User: The target is the Thoeris protein ThsB TIR-like domain-containing protein, from bacteria, possibly just one domain of it: MMRHCFYSFHYEADNWRAAKIRSIGAIHGAREAYDNGWEAVKNGSEQAIKNWIAAEMNGCSCAIVLIGSQTAGRKWINYEIEQAWNKGMGLVGVYIHGIIDRNNQTSTVGSNPFNGFNVDNVPLSNIVRTYDPAGYDSATRYATISQNLGRWVEEAIAIRKRY

The starting design is an 80-residue minibinder: SKLKKIKKAIKKLAKKLIKKLKKILKKVDGDDDLDDGDIEEQSEVLQHGGQLYLFVGVKNPKKHTMFYLRVPIDANGRAL

Co-folded model of the target and the binder:
Amino acid sequence: MMRHCFYSFHYEADNWRAAKIRSIGAIHGAREAYDNGWEAVKNGSEQAIKNWIAAEMNGCSCAIVLIGSQTAGRKWINYEIEQAWNKGMGLVGVYIHGIIDRNNQTSTVGSNPFNGFNVDNVPLSNIVRTYDPAGYDSATRYATISQNLGRWVEEAIAIRKRY
Amino acid sequence: SKLKKIKKAIKKLAKKLIKKLKKILKKVDGDDDLDDGDIEEQSEVLQHGGQLYLFVGVKNPKKHTMFYLRVPIDANGRAL
């Protein structure tokens, strides 16, 4: 049974990489609203962004953070991590820097975005799993993600229930 | 020659799917003035467990709306 998942990623840097991961089985739509400070400044309302994130998380069992070179430390990604955990959702990270974008470019490895959080004085990065997909190129790394993502999501949901 | 025929079949399928996704994108964004040439696009053959897939995607560079899908294909580049 496929879980409904919320995807958190740096839209400007990683949208094409993220699209490949999210493409399983359906047409998917996305907007660059929650990872871009330009949207907050343009619209003048952080609350509108928060309301949008809450609506998108509604009905999701797990949040998947797609980790590129610019993912860790981003304001709205941090907010999404916090909200997902506090709502009792599963939480898991998947490294995507080794997946090509539309320009056939990979990027550099980024920091673990869970390092900036603690649960009862335990670093969140010790609780939440991250996966760097095995593979010698973008296509083999994608295949690893596609083959394992369902299992990783189930593990993340199970892990969350223990806390 | 055989490889060239397969690549041609994949390119034809990708063009068909991209055209469909661009129609959806324009309808959702409500922007009749958005030129097809300004819409970002990508296609790529992906593999999982011996199964080939064609990924196609489109993006409105102004509003950042994206649509994409992954279609299983056979070894000759035909949709399953």

Where do the two meet?

Reply: The structures and binding effects here are all model predictions, and experiments might show something different. The binder lays three strands across target helices and loops. In the middle, binder F55, M66 and Y68 cover a helical stretch bearing target N15, W16, A19, K20, R22 and S23. Binder E40, E41 and Q42 meet the target loop around R102, while binder L46, H48 and R70 reach the helix carrying target Y142 and S146.

Each mutant is compared with the incumbent, the best design so far, and a swap carries forward only if it improves on that design.

User: If the Q42M mutant were built, would it beat the starting design at binding the target?

Reply: Most likely yes, going by the prediction. Q42, on binder strand 1, rests against target W16 and R102 and hydrogen bonds to the backbone of D101. Methionine gives up that bond but touches target W16, K20, D101 and R102. A flexible nonpolar chain probably suits the tryptophan ring and the hydrocarbon stems of lysine and arginine. Q42M becomes the incumbent.

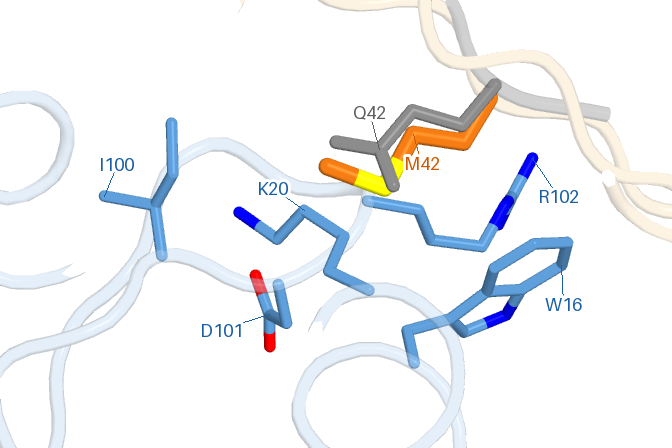
Q42M, with the old side chain gray, the new one orange, and target W16, K20, I100, D101 and R102 blue. Only one of the repeated predictions is pictured each time, with dashes for its possible hydrogen bonds; a bond that most other predictions lack is treated as absent in the text.

User: Is binding lower or higher after H48Q?

Reply: Neither; it is predicted to be essentially the same. Binder H48, further along strand 1, hydrogen bonds to target S146 and touches Q147. Glutamine bonds to both the side chain and backbone of S146 but leaves Q147, and binder R70 loses contact with target S23. These changes seem to balance, and H48 stays.

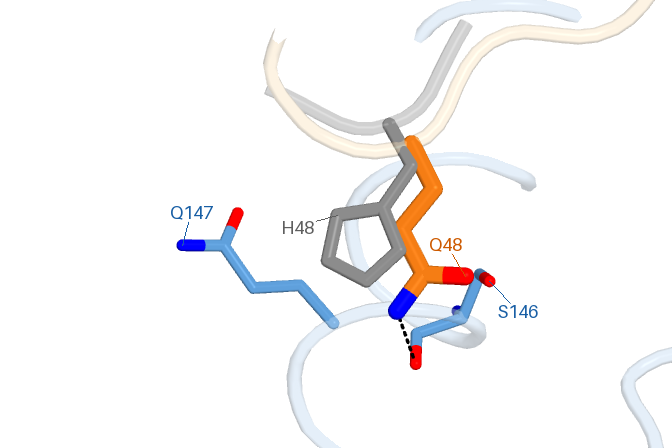
H48Q beside target S146 and Q147.

User: Would trading the incumbent for the Y68F mutant improve our hit?

Reply: Yes, a predicted improvement. Y68, on binder strand 3, lies against target A19, R22 and S23 and hydrogen bonds to R22. Phenylalanine loses that bond, keeps those neighbours, and adds contact and a backbone hydrogen bond with target A33. Binder M66 also reaches target A19. The ring appears to be the useful part, and the hydroxyl may not repay the cost of shedding its water. The incumbent is now Q42M/Y68F.

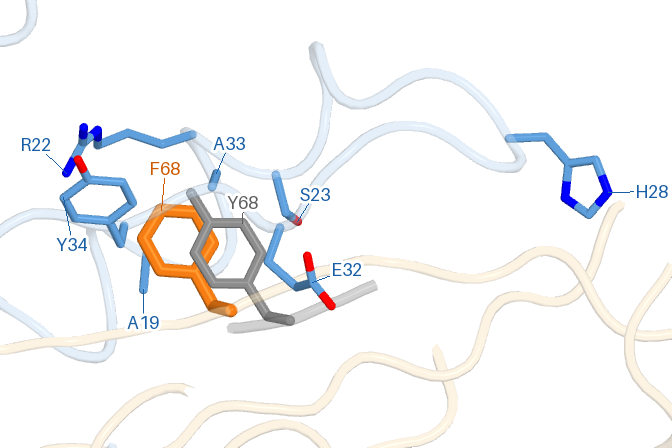
Y68F among target A19, R22, S23 and A33.

User: Is binding worse or better with M66K?

Reply: Far worse, as modelled. M66, on binder strand 3, nestles against target W16 and A19. Lysine retains W16 and a backbone hydrogen bond with target D35, and adds hydrogen bonds to N15, but loses A19. The likely problem is a charge in a largely nonpolar spot, at a cost the new bonds cannot cover. M66 stays.

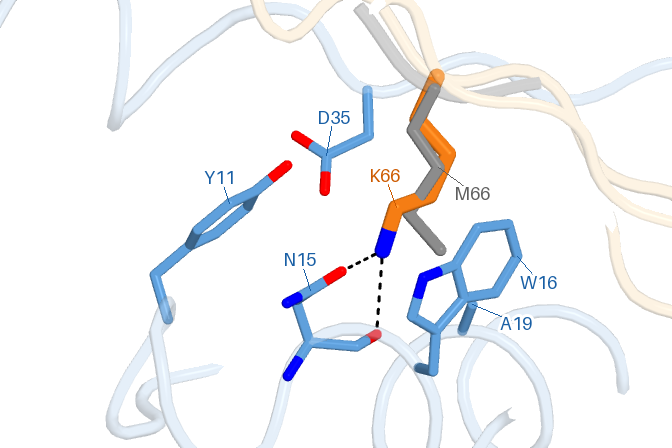
M66K with target N15, W16, A19 and D35.

User: Does L21K hurt binding?

Reply: No, predicted binding is essentially unchanged. L21 sits on binder helix 1 and only grazes target E32. Lysine makes fuller contact and forms a salt bridge with it. Such a pair at the rim may gain little because water already satisfies both charges. The swap is not kept.

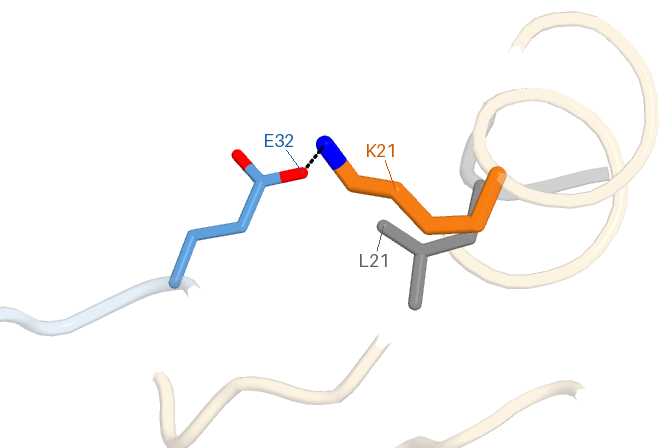
L21K next to target E32.

User: What is the expected affinity change for M66D?

Reply: A large predicted decrease. Aspartate forms a salt bridge with target R22 but gives up methionine's contacts with W16 and A19 and its backbone bond with D35. The binder shifts on the target, and binder H64 loses its backbone hydrogen bond to target Y11. Together with M66K, this suggests that neither charge suits the position. The incumbent stands.

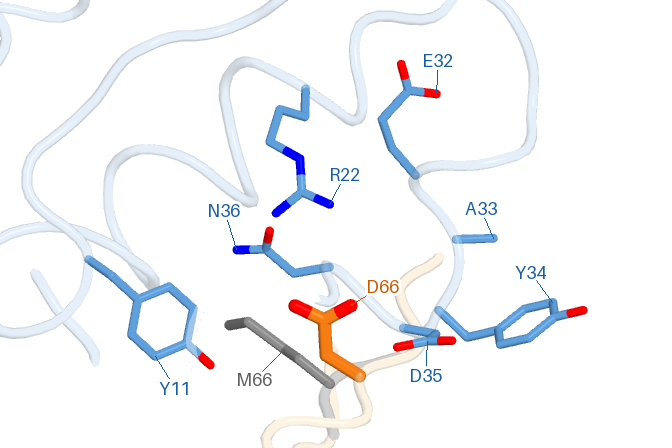
M66D with target Y11, R22, Y34 and D35.

User: If the F68P mutant were built, would it beat the incumbent?

Reply: Probably not; it is predicted to fall short. Proline touches target A19 and Y34, losing the ring's contacts with R22, S23 and A33. The backbone hydrogen bond with A33 goes too, consistent with proline lacking an amide hydrogen and fitting strands poorly. A new backbone bond between binder K63 and target N36 apparently does not compensate. F68 stays.

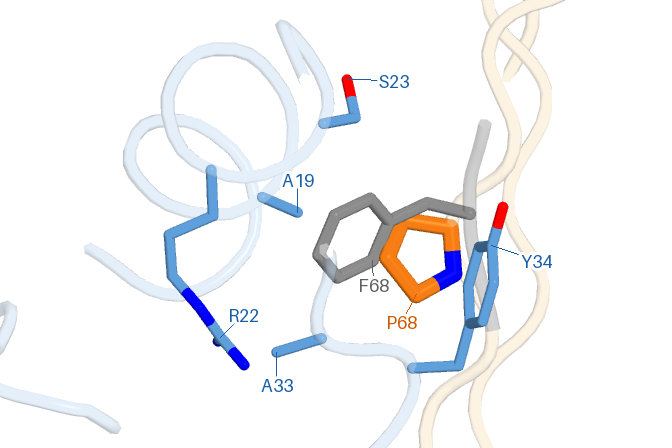
F68P near target A19, R22, S23, A33 and Y34.

User: Is binding lower or higher after L46I?

Reply: Lower, in the prediction. Both side chains lean on target Y142 from binder strand 1. Elsewhere, binder R70 gains contact with target S23, and binder H48 loses target Q147. These contacts do not clearly explain the drop, though isoleucine's branching nearer the backbone may fit the tyrosine less well. L46 stays.

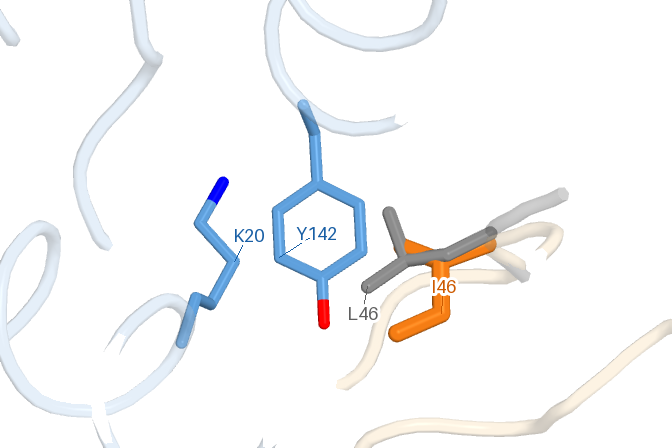
L46I with target K20 and Y142.

User: Would replacing the incumbent with the V58W mutant improve our hit?

Reply: No, a large setback is predicted. On binder strand 2, valine and tryptophan alike only skim target W16. The losses are elsewhere: binder H64 parts from target Y11, backbone hydrogen bond included, and binder R70 loses its bond to target S146. The bulky ring may disturb how the sheet sits. V58 stays.

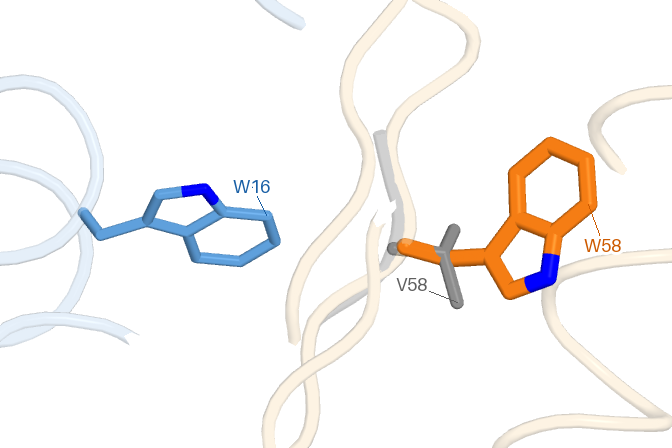
V58W beside target W16.

User: Is binding worse or better with H64S?

Reply: Neither; computed binding is about level. H64, on binder strand 3, touches target Y11 and E39 and makes a backbone hydrogen bond to Y11. Serine preserves all of this, suggesting that the ring is dispensable. Binder E44 loses contact with target I100, and binder R70 its bond to target S146, at no evident cost. H64 stays.

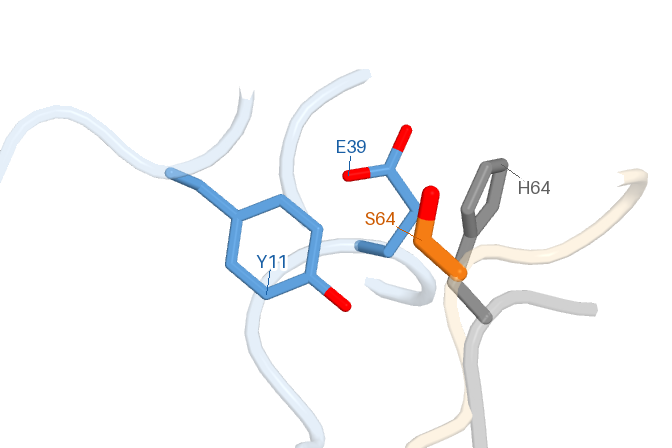
H64S with target Y11 and E39.

User: Does F68M hurt binding?

Reply: Yes, it is predicted to hurt. Methionine keeps target A19 and reaches W16 but leaves R22, S23 and A33. Other contacts rearrange: binder F55 trades target A19 for Y142, and binder M42 loses target D101. Being nonpolar seems insufficient here, perhaps because a thin chain cannot cover the patch as a flat ring does. F68 stays.

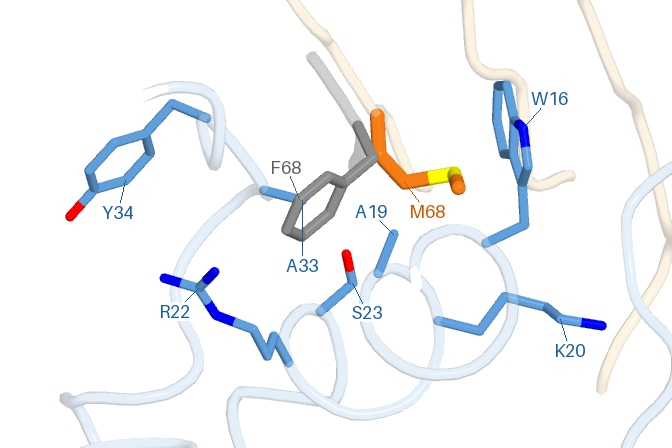
F68M among target W16, A19, R22, S23 and A33.

User: What affinity change is expected for F55Q?

Reply: A large decrease is expected. F55, on binder strand 2, covers target A19, K20 and S23 at the centre of the site. The mutant cannot be placed reliably on the target, so its contacts are unknown. Replacing the ring with a polar amide plausibly removes a central hydrophobic support. F55 stays.

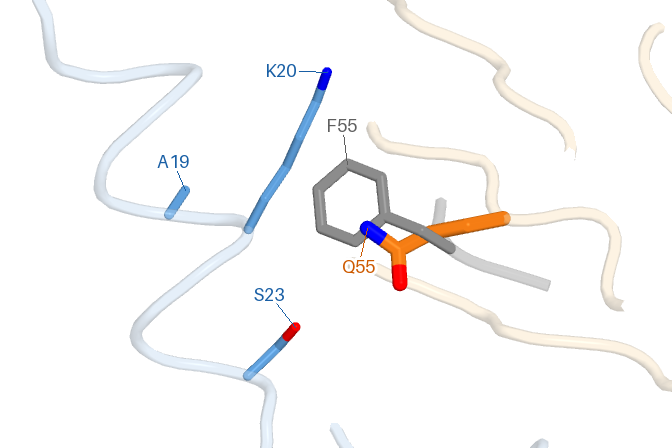
F55Q with target A19, K20 and S23.

User: Supposing the H64T mutant were built, would it outdo the incumbent?

Reply: Probably not; they are predicted to be even. Threonine keeps the backbone bond to target Y11, touches W38 and adds hydrogen bonds to E39. Binder F55 also gains target W16, and binder K63 meets target E39. As with serine, the preserved backbone bond may matter more than the side chain. The incumbent is unchanged.

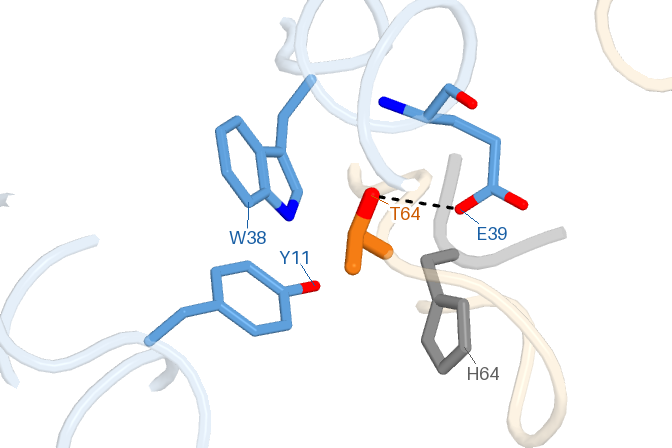
H64T near target Y11, W38 and E39.

User: Is binding lower or higher after F55H?

Reply: Much lower, as computed. Histidine hydrogen bonds to target Y142 but abandons A19, K20 and S23, while binder F68 loses target R22 and A33. Histidine is aromatic, yet smaller and more polar than phenylalanine. Alongside F55Q, this points to a need for hydrophobic surface here. F55 stays.

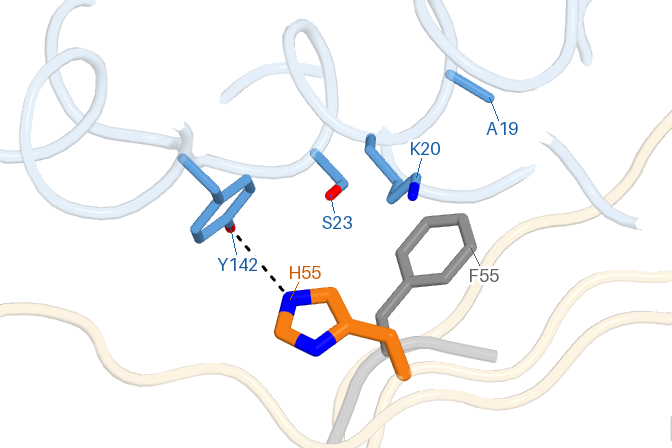
F55H with target A19, K20, S23 and Y142.

User: Would exchanging the incumbent for the L46K mutant improve our hit?

Reply: No, the prediction is a major setback. Binder L46 rests on target Y142, whereas the lysine mutant has no dependable bound arrangement from which to read contacts. One possibility is that its charge is unwelcome against the tyrosine and near target K20. L46 stays.

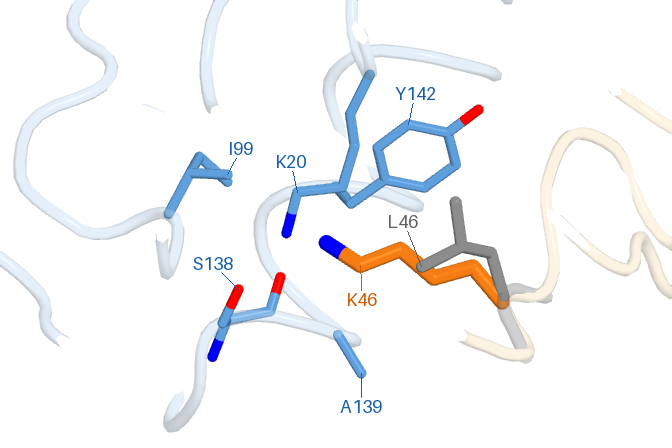
L46K laid onto the incumbent's pose, with target K20, I99, S138, A139 and Y142.

User: Is binding worse or better with H48A?

Reply: Better, according to the prediction. Alanine gives up histidine's contacts with target S146 and Q147 and sits against A143. Binder R70 gains target S23, and binder M66 trades target A19 for Y11. Since glutamine's hydrogen bonds bring no benefit, a small side chain may simply let the strand settle more comfortably against this helix. The incumbent becomes Q42M/H48A/Y68F.

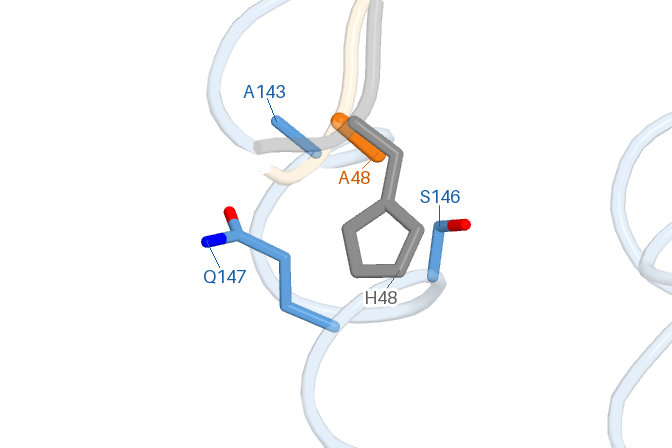
H48A beside target A143, S146 and Q147.

User: Does F68L hurt binding?

Reply: Yes, predicted binding suffers badly. In this incumbent, binder F68 spans target A19, R22 and S23, while leucine reaches only A19. Binder F55, M66 and R70 also lose target S23, Y11 and I24, respectively. Like proline and methionine, leucine seems unable to stand in for the broad ring. F68 stays.

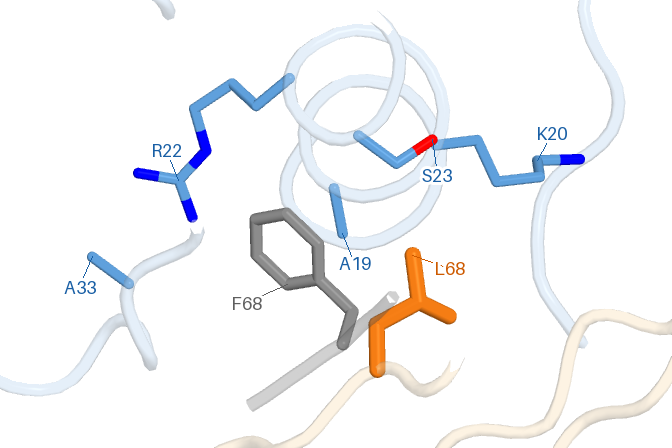
F68L among target A19, K20, R22, S23 and A33.

User: What is the expected affinity change for M66L?

Reply: A predicted decrease. Binder M66 now touches target Y11, N15 and W16, and leucine keeps N15 and W16 but misses Y11. Staying nonpolar may explain why the loss is milder than with lysine or aspartate, while methionine's longer, unbranched chain appears to fit best. M66 stays.

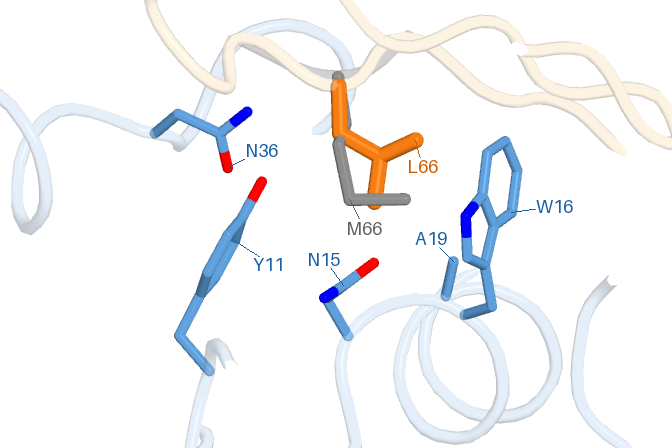
M66L with target Y11, N15 and W16.

User: Which design is best overall?

Reply: Q42M/H48A/Y68F, which has a confidently modelled interface and is predicted to bind far better than the start. Its sequence is: SKLKKIKKAIKKLAKKLIKKLKKILKKVDGDDDLDDGDIEEMSEVLQAGGQLYLFVGVKNPKKHTMFFLRVPIDANGRAL

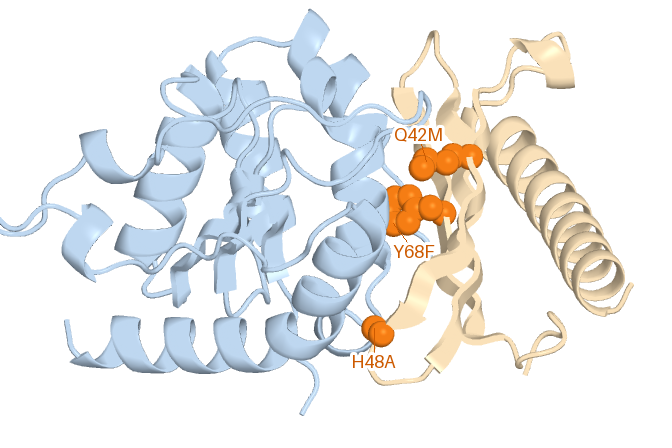
The whole final complex, with the target pale blue, the binder pale orange, and the side chains of Q42M/H48A/Y68F as orange spheres.

User: What does this target want from a binder?

Reply: The predictions favor a sheet that presents well-fitted nonpolar side chains to the target surface from N15 to S23. That means phenylalanine at binder positions 55 and 68, over target A19 and S23, and methionine at binder positions 42 and 66, against target W16. Alongside, they favor leucine at binder position 46 against target Y142, and a small alanine at position 48 against target A143.

Polar contacts surround this centre. Binder E40 hydrogen bonds to target W16, binder E41 makes a backbone bond to target R102, binder E44 pairs with target K20, and binder R70 bonds to target Y142 and S146. No swap tests those positions, so their individual worth is unknown. Binder position 64 accepts histidine, serine or threonine, each keeping the backbone bond to target Y11.

The predictions argue against charge at binder position 66, lysine at 46, polar replacements at 55, nonaromatic ones at 68 and tryptophan's bulk at 58. Even the conservative L46I and M66L lose ground, so shape seems to count as well as hydrophobicity. Extra hydrogen bonds or a salt bridge at binder positions 48, 64 and 21 bring no predicted gain, whereas each favored swap gives up a hydrogen bond for a less polar side chain.